# Mutational analysis of a nanobody against a cyclophilin-like domain

The target was a cyclophilin-like domain-containing protein from *Pediococcus*.

Target sequence: MKITFNESAYLLEPEKNHTAAAIQKKFPQTLTLQRRGDIEYYAKLAFQPVTVGVTTTAQIHAGGLYYYEDWNVLSFQLQGADITPFKMIYLGELESTFVRLLRDAQSELTVKLSND

Starting nanobody, numbered sequentially along the chain: EVQLVESGGRLVRTGGSLRLSCAASGSISNYLLLGWFRQAPGKEREVVALILNSGGPTWHADFVKGRFTISRDNAKNTVYLQMNSLKPEDTAVYYCAASRTGSTSWYWGQGTQVTVSS

All structures and effects on binding described here were predicted computationally, and none was measured in a laboratory.

## 1. Thr58Trp/Gly102His

Thr58Trp/Gly102His, spanning the nanobody's CDR2 and CDR3 loops, gave a poorer predicted binder than the starting design, which remained the baseline. Neither sequence could be placed reliably on the target, so contacts could not explain the difference.

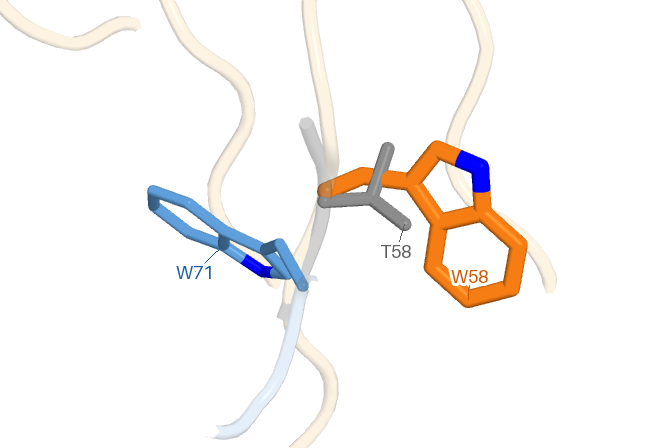
Thr58Trp near target Trp71, with the old binder laid onto the new pose (old side chain gray, new orange, target residues blue). These views use one predicted model apiece and draw its polar contacts as dashes; a bond that most other predictions lack is treated as absent in the text.

## 2. Leu32Tyr

Leu32Tyr in CDR1 made predicted binding far stronger, and this mutant became the baseline. Whereas the leucine design had no dependable pose, the tyrosine packed against target Ile39, Gln79, Gly80, Ala81 and Ile83. It also hydrogen-bonded to Gln77 and the backbones of Ile39 and Gly80. A ring tipped with a hydroxyl plausibly suited this mixture of hydrophobic surface and polar groups.

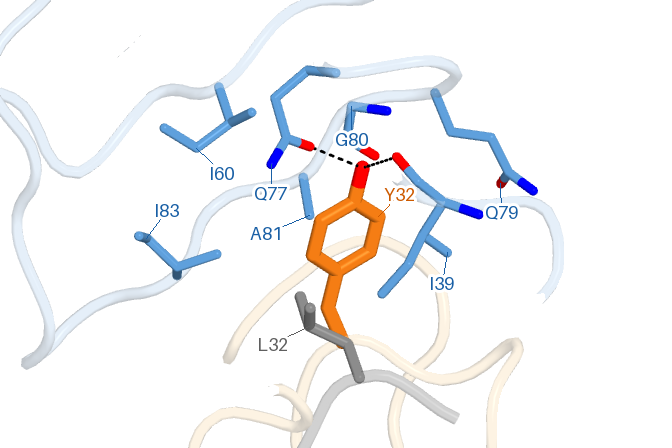
Leu32Tyr among target Ile39, Gln77, Gly80 and Ile83.

## 3. Tyr32Val/Gly102Asn

Tyr32Val/Gly102Asn produced a far poorer predicted binder, with no reliable pose. In the baseline, binder Gly102 had only grazed target Ala81 and Asp82, while Tyr32 was extensively engaged. Loss of the ring and hydroxyl was the likelier cause, although the mutations were not separated.

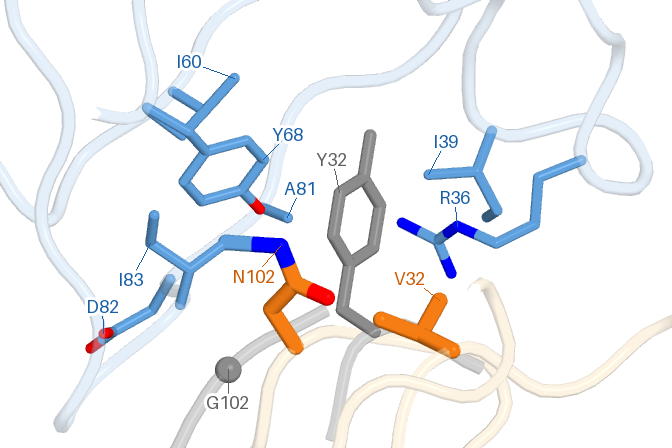
Tyr32Val/Gly102Asn with target Ile39, Ala81, Asp82 and Ile83.

## 4. Gly56Arg/Arg100Lys

Gly56Arg/Arg100Lys left predicted binding essentially unchanged and was not retained. Before and after mutation, CDR2 position 56 merely brushed target Trp71, as CDR3 position 100 did target Gly80 and Ala81, suggesting that both were peripheral. Binder Asn53 gained packing against target Arg36 and binder Arg72 no longer lay near that like charge, without net benefit.

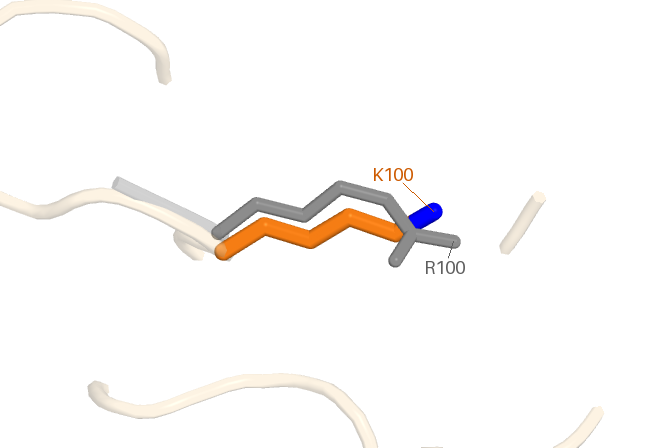
Arg100Lys, with no target residue near enough to be drawn.

## 5. Leu52Trp/Ser103His

Predicted binding was far weaker with Leu52Trp/Ser103His. Leu52 in CDR2 had rested against target Tyr68, Ile83 and Phe86, while Ser103 in CDR3 had contacted target Thr84 and shared a backbone hydrogen bond with Asp82. The mutant could not be positioned with confidence. Tryptophan may have been too bulky for the leucine's space, but the histidine could also have contributed.

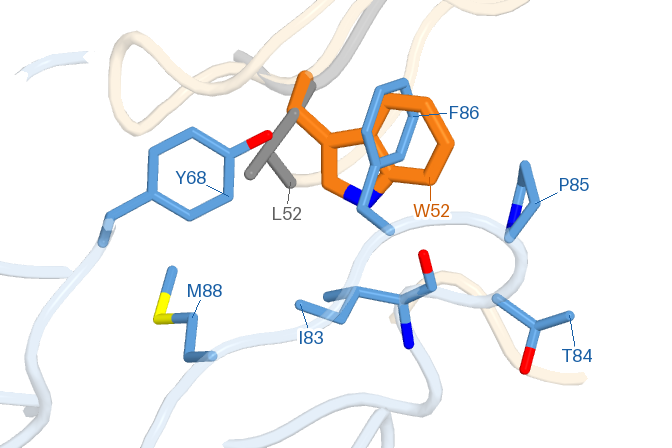
Leu52Trp laid onto the earlier design's pose, beside target Tyr68, Ile83 and Phe86.

## 6. Tyr31Phe

The CDR1 mutant Tyr31Phe was about as good a predicted binder as the baseline, which was kept. Either ring only skimmed target Ile39, so the hydroxyl appeared dispensable. The neighbouring binder residue Tyr32 lost its packing against target Ile83 at no evident cost.

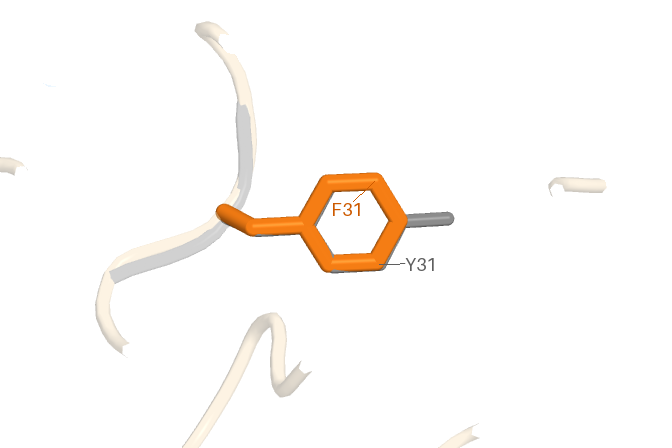
Tyr31Phe, with no target residue within drawing distance.

## 7. Gly55Phe/Ser103Val

Gly55Phe/Ser103Val gave a better predicted binder and became the baseline. Gly55 in CDR2 had scarcely reached target Arg36 and Trp71, whereas phenylalanine lay against Tyr42, Tyr68, Trp71, Val73 and Met88. Binder Val103 still contacted target Thr84 but lacked the serine's backbone hydrogen bond to Asp82.

Nearby, binder Asn53 gained a hydrogen bond to target Arg36, and binder Ser54 gained packing against target Glu40. Binder Tyr32 lost its bond to the target's Ile39 backbone, and binder Leu52 its contact with target Tyr68. Covering the aromatic, hydrophobic patch was a plausible source of the improvement, though neither mutation was tested alone.

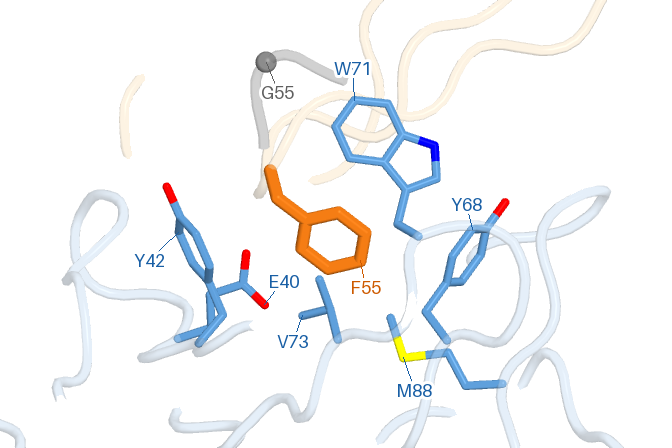
Gly55Phe among target Tyr42, Tyr68, Trp71, Val73 and Met88, with the old binder laid onto the new pose.

## 8. Tyr32Leu/Pro57Ala

With Tyr32Leu/Pro57Ala, predicted binding became far weaker. Leucine still contacted target Ile39, Ala81 and Ile83, but lost the tyrosine's packing against Gln79 and Gly80 and its hydrogen bonds to Gln77 and the Gln79 backbone. Ala57 in CDR2 kept the proline's contacts with target Tyr68, Trp71 and Phe86, which pointed to position 32 as the likelier cause. Binder Asn30 also stopped packing against target Asp38, and binder Asn53 lost a hydrogen bond to target Arg36.

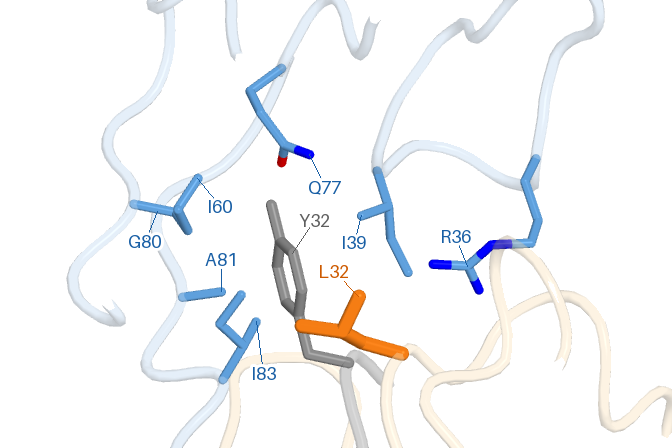
Tyr32Leu with target Ile39, Gln77, Ala81 and Ile83.

## 9. Tyr32Leu/Ser54Ile

Tyr32Leu/Ser54Ile was a far poorer predicted binder than the baseline. The tyrosine's hydrogen bonds again disappeared, as did the same contacts of binder Asn30 and Asn53. In CDR2, Ile54 stayed against target Glu40 but exchanged the serine's hydrogen bond to it for a backbone bond to target Arg36, which apparently could not offset the losses.

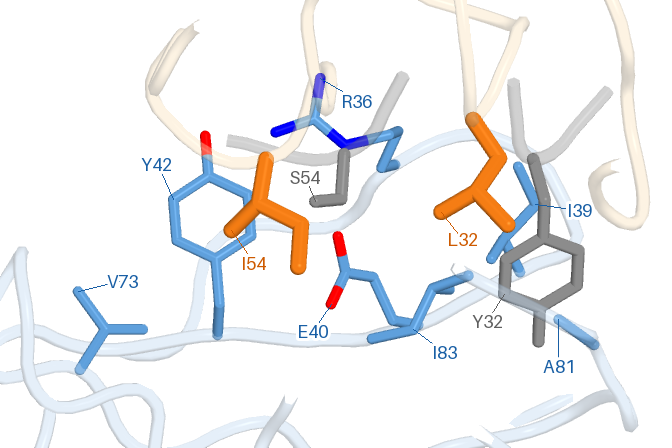
Tyr32Leu/Ser54Ile with target Arg36, Ile39, Glu40 and Ile83.

## 10. Leu52Asp

Leu52Asp weakened predicted binding. Leucine had packed against target Ile83 and Phe86; aspartate kept Phe86, lost Ile83, and both contacted and hydrogen-bonded to Tyr68. Binder Asn53 lost a bond to target Arg36, and binder Ser54 its packing against target Glu40. The new hydrogen bond probably did not repay the cost of placing a charge on a hydrophobic surface.

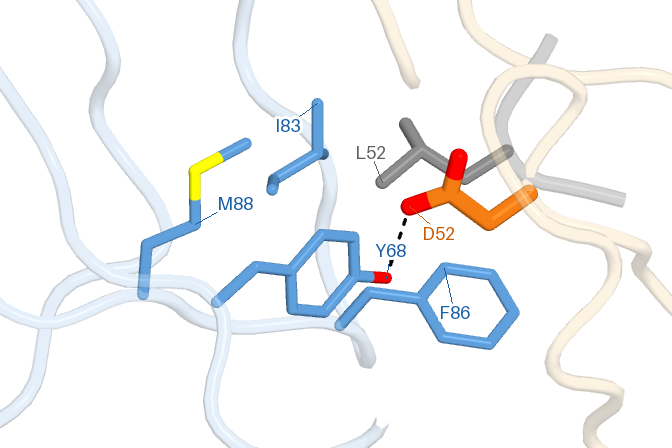
Leu52Asp beside target Tyr68, Ile83, Phe86 and Met88.

## 11. Tyr32Leu/Val103Asp

Predicted binding of Tyr32Leu/Val103Asp was far weaker than that of the baseline. Of the tyrosine's target partners, leucine retained only Ile39 and Ile83, while binder residue 103 shifted from target Thr84 to Asp82. Repulsion between the aspartates may have added to the loss, but every mutant carrying Tyr32Leu fared badly, whatever accompanied it.

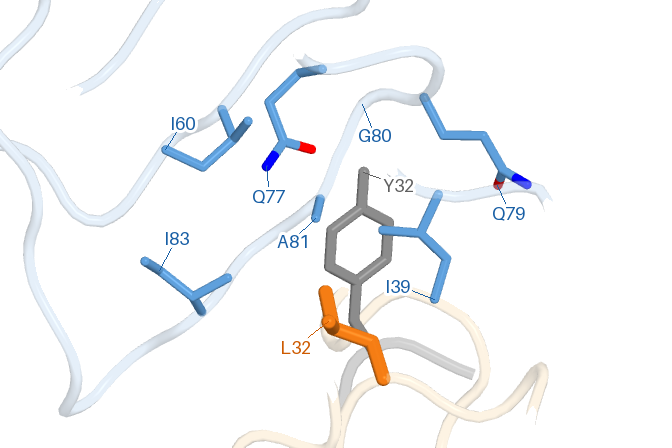
Tyr32Leu among target Ile39, Gln77, Gln79 and Ile83.

## 12. Leu33Ile/Pro57Val

Leu33Ile/Pro57Val yielded a poorer predicted binder. In CDR1, residue 33 kept target Ile83 but lost Phe86, and in CDR2, residue 57 kept target Tyr68 and Phe86 but lost Trp71. Binder Asn53 no longer hydrogen-bonded to target Arg36, and contacts gained elsewhere did not compensate. Both replacements were hydrophobic, so the β-branched shape of one or both may have fitted less well.

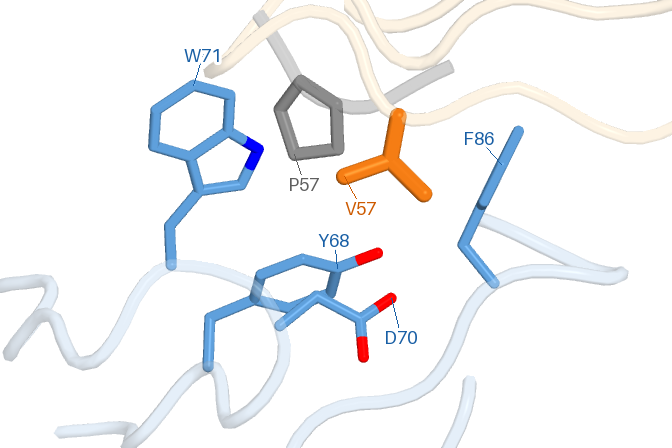
Pro57Val near target Tyr68, Trp71 and Phe86.

## 13. Phe55Leu

Phe55Leu led to weaker predicted binding. Leucine still reached target Tyr42, Trp71 and Val73 but not Tyr68 or Met88, and binder Asn53 lost a hydrogen bond to target Arg36. This single mutation suggested that the patch favored the broader aromatic ring over a smaller aliphatic side chain.

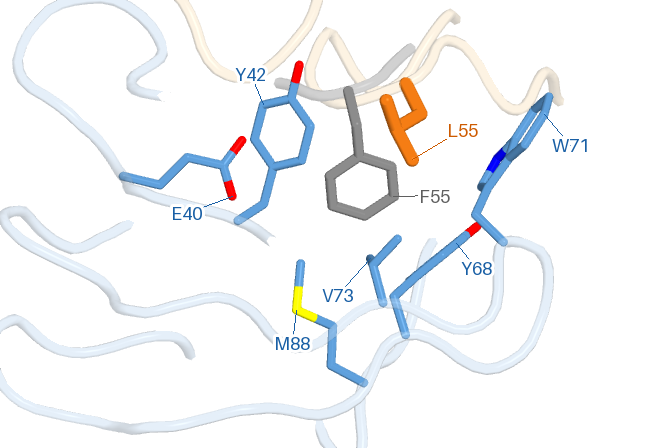
Phe55Leu among target Tyr42, Tyr68, Trp71, Val73 and Met88.

## 14. Leu33Asp

Leu33Asp was a far poorer predicted binder. Leucine had lain against target Ile83 and Phe86, whereas the mutant had no trustworthy pose. Burying a carboxylate there would presumably strip it of water without supplying a polar partner.

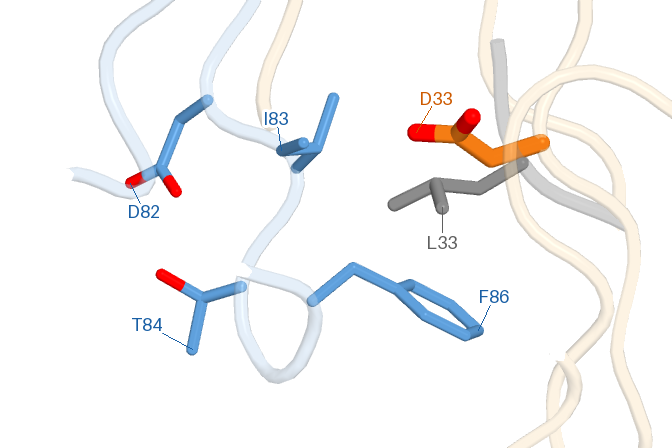
Leu33Asp laid onto the earlier design's pose, near target Asp82, Ile83 and Phe86.

## 15. Asn53Asp

Predicted binding was weaker after Asn53Asp in CDR2. The backbone hydrogen bond to target Arg36 persisted and a salt bridge replaced the side-chain hydrogen bond, while binder Ser54 lost its packing against target Glu40. These contacts did not clearly explain the decline, although the nearby Glu40 may have disfavored another negative charge.

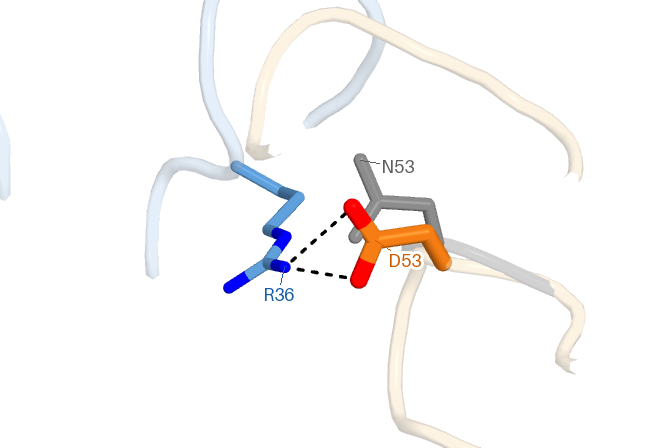
Asn53Asp beside target Arg36.

## 16. Ser54Gly

Ser54Gly gave a poorer predicted binder. Serine had packed against and hydrogen-bonded to target Glu40, whereas glycine made only glancing contact with target Arg36. Binder Asn53 also lost a hydrogen bond to that arginine. Removing the hydroxyl, and perhaps loosening the loop, probably disturbed this polar network.

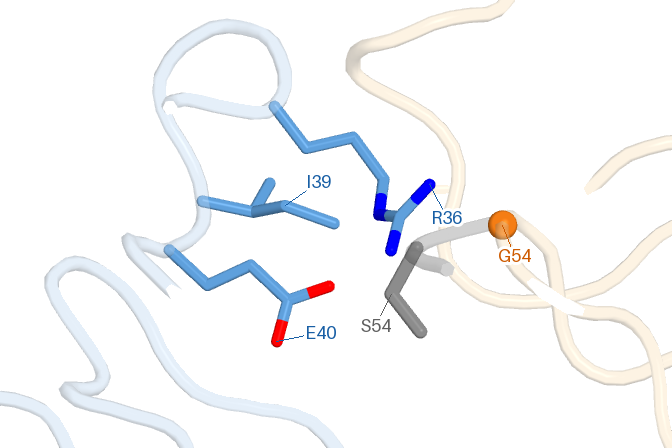
Ser54Gly with target Arg36, Ile39 and Glu40.

## The final design and the target's preferences

The best design carried Leu32Tyr/Gly55Phe/Ser103Val. It was a far better predicted binder than the starting nanobody, with a confidently modelled interface.

Final sequence: EVQLVESGGRLVRTGGSLRLSCAASGSISNYYLLGWFRQAPGKEREVVALILNSFGPTWHADFVKGRFTISRDNAKNTVYLQMNSLKPEDTAVYYCAASRTGVTSWYWGQGTQVTVSS

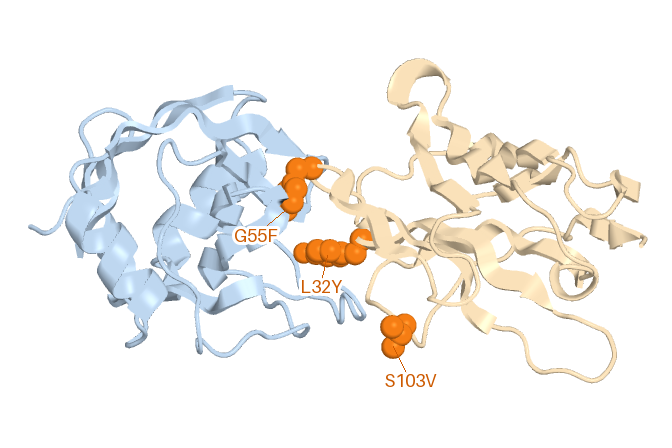
The final complex, with the target pale blue, the binder pale orange and the Leu32Tyr/Gly55Phe/Ser103Val side chains as orange spheres.

Above all, the predictions favored tyrosine at binder position 32, where it packed against target Ile39 and Ile83 and hydrogen-bonded to Gln77 and nearby backbone. They also preferred phenylalanine to leucine at binder position 55, against the target patch around Tyr42, Tyr68 and Trp71. Leucines at binder positions 33 and 52 suited target Ile83 and Phe86. Binder Leu50, Pro57 and Trp59 covered more of this hydrophobic surface but were not tested individually.

At the polar part of the site, the predictions favored neutral hydrogen-bonding side chains, with binder Asn53 and Ser54 facing target Arg36 and Glu40, respectively. Binder positions 31, 56 and 100 tolerated the substitutions tried. The predictions argued against aliphatic residues at binder position 32, aspartate at 33, 52 or 53, glycine at 54 and, less certainly, a bulky ring at 52.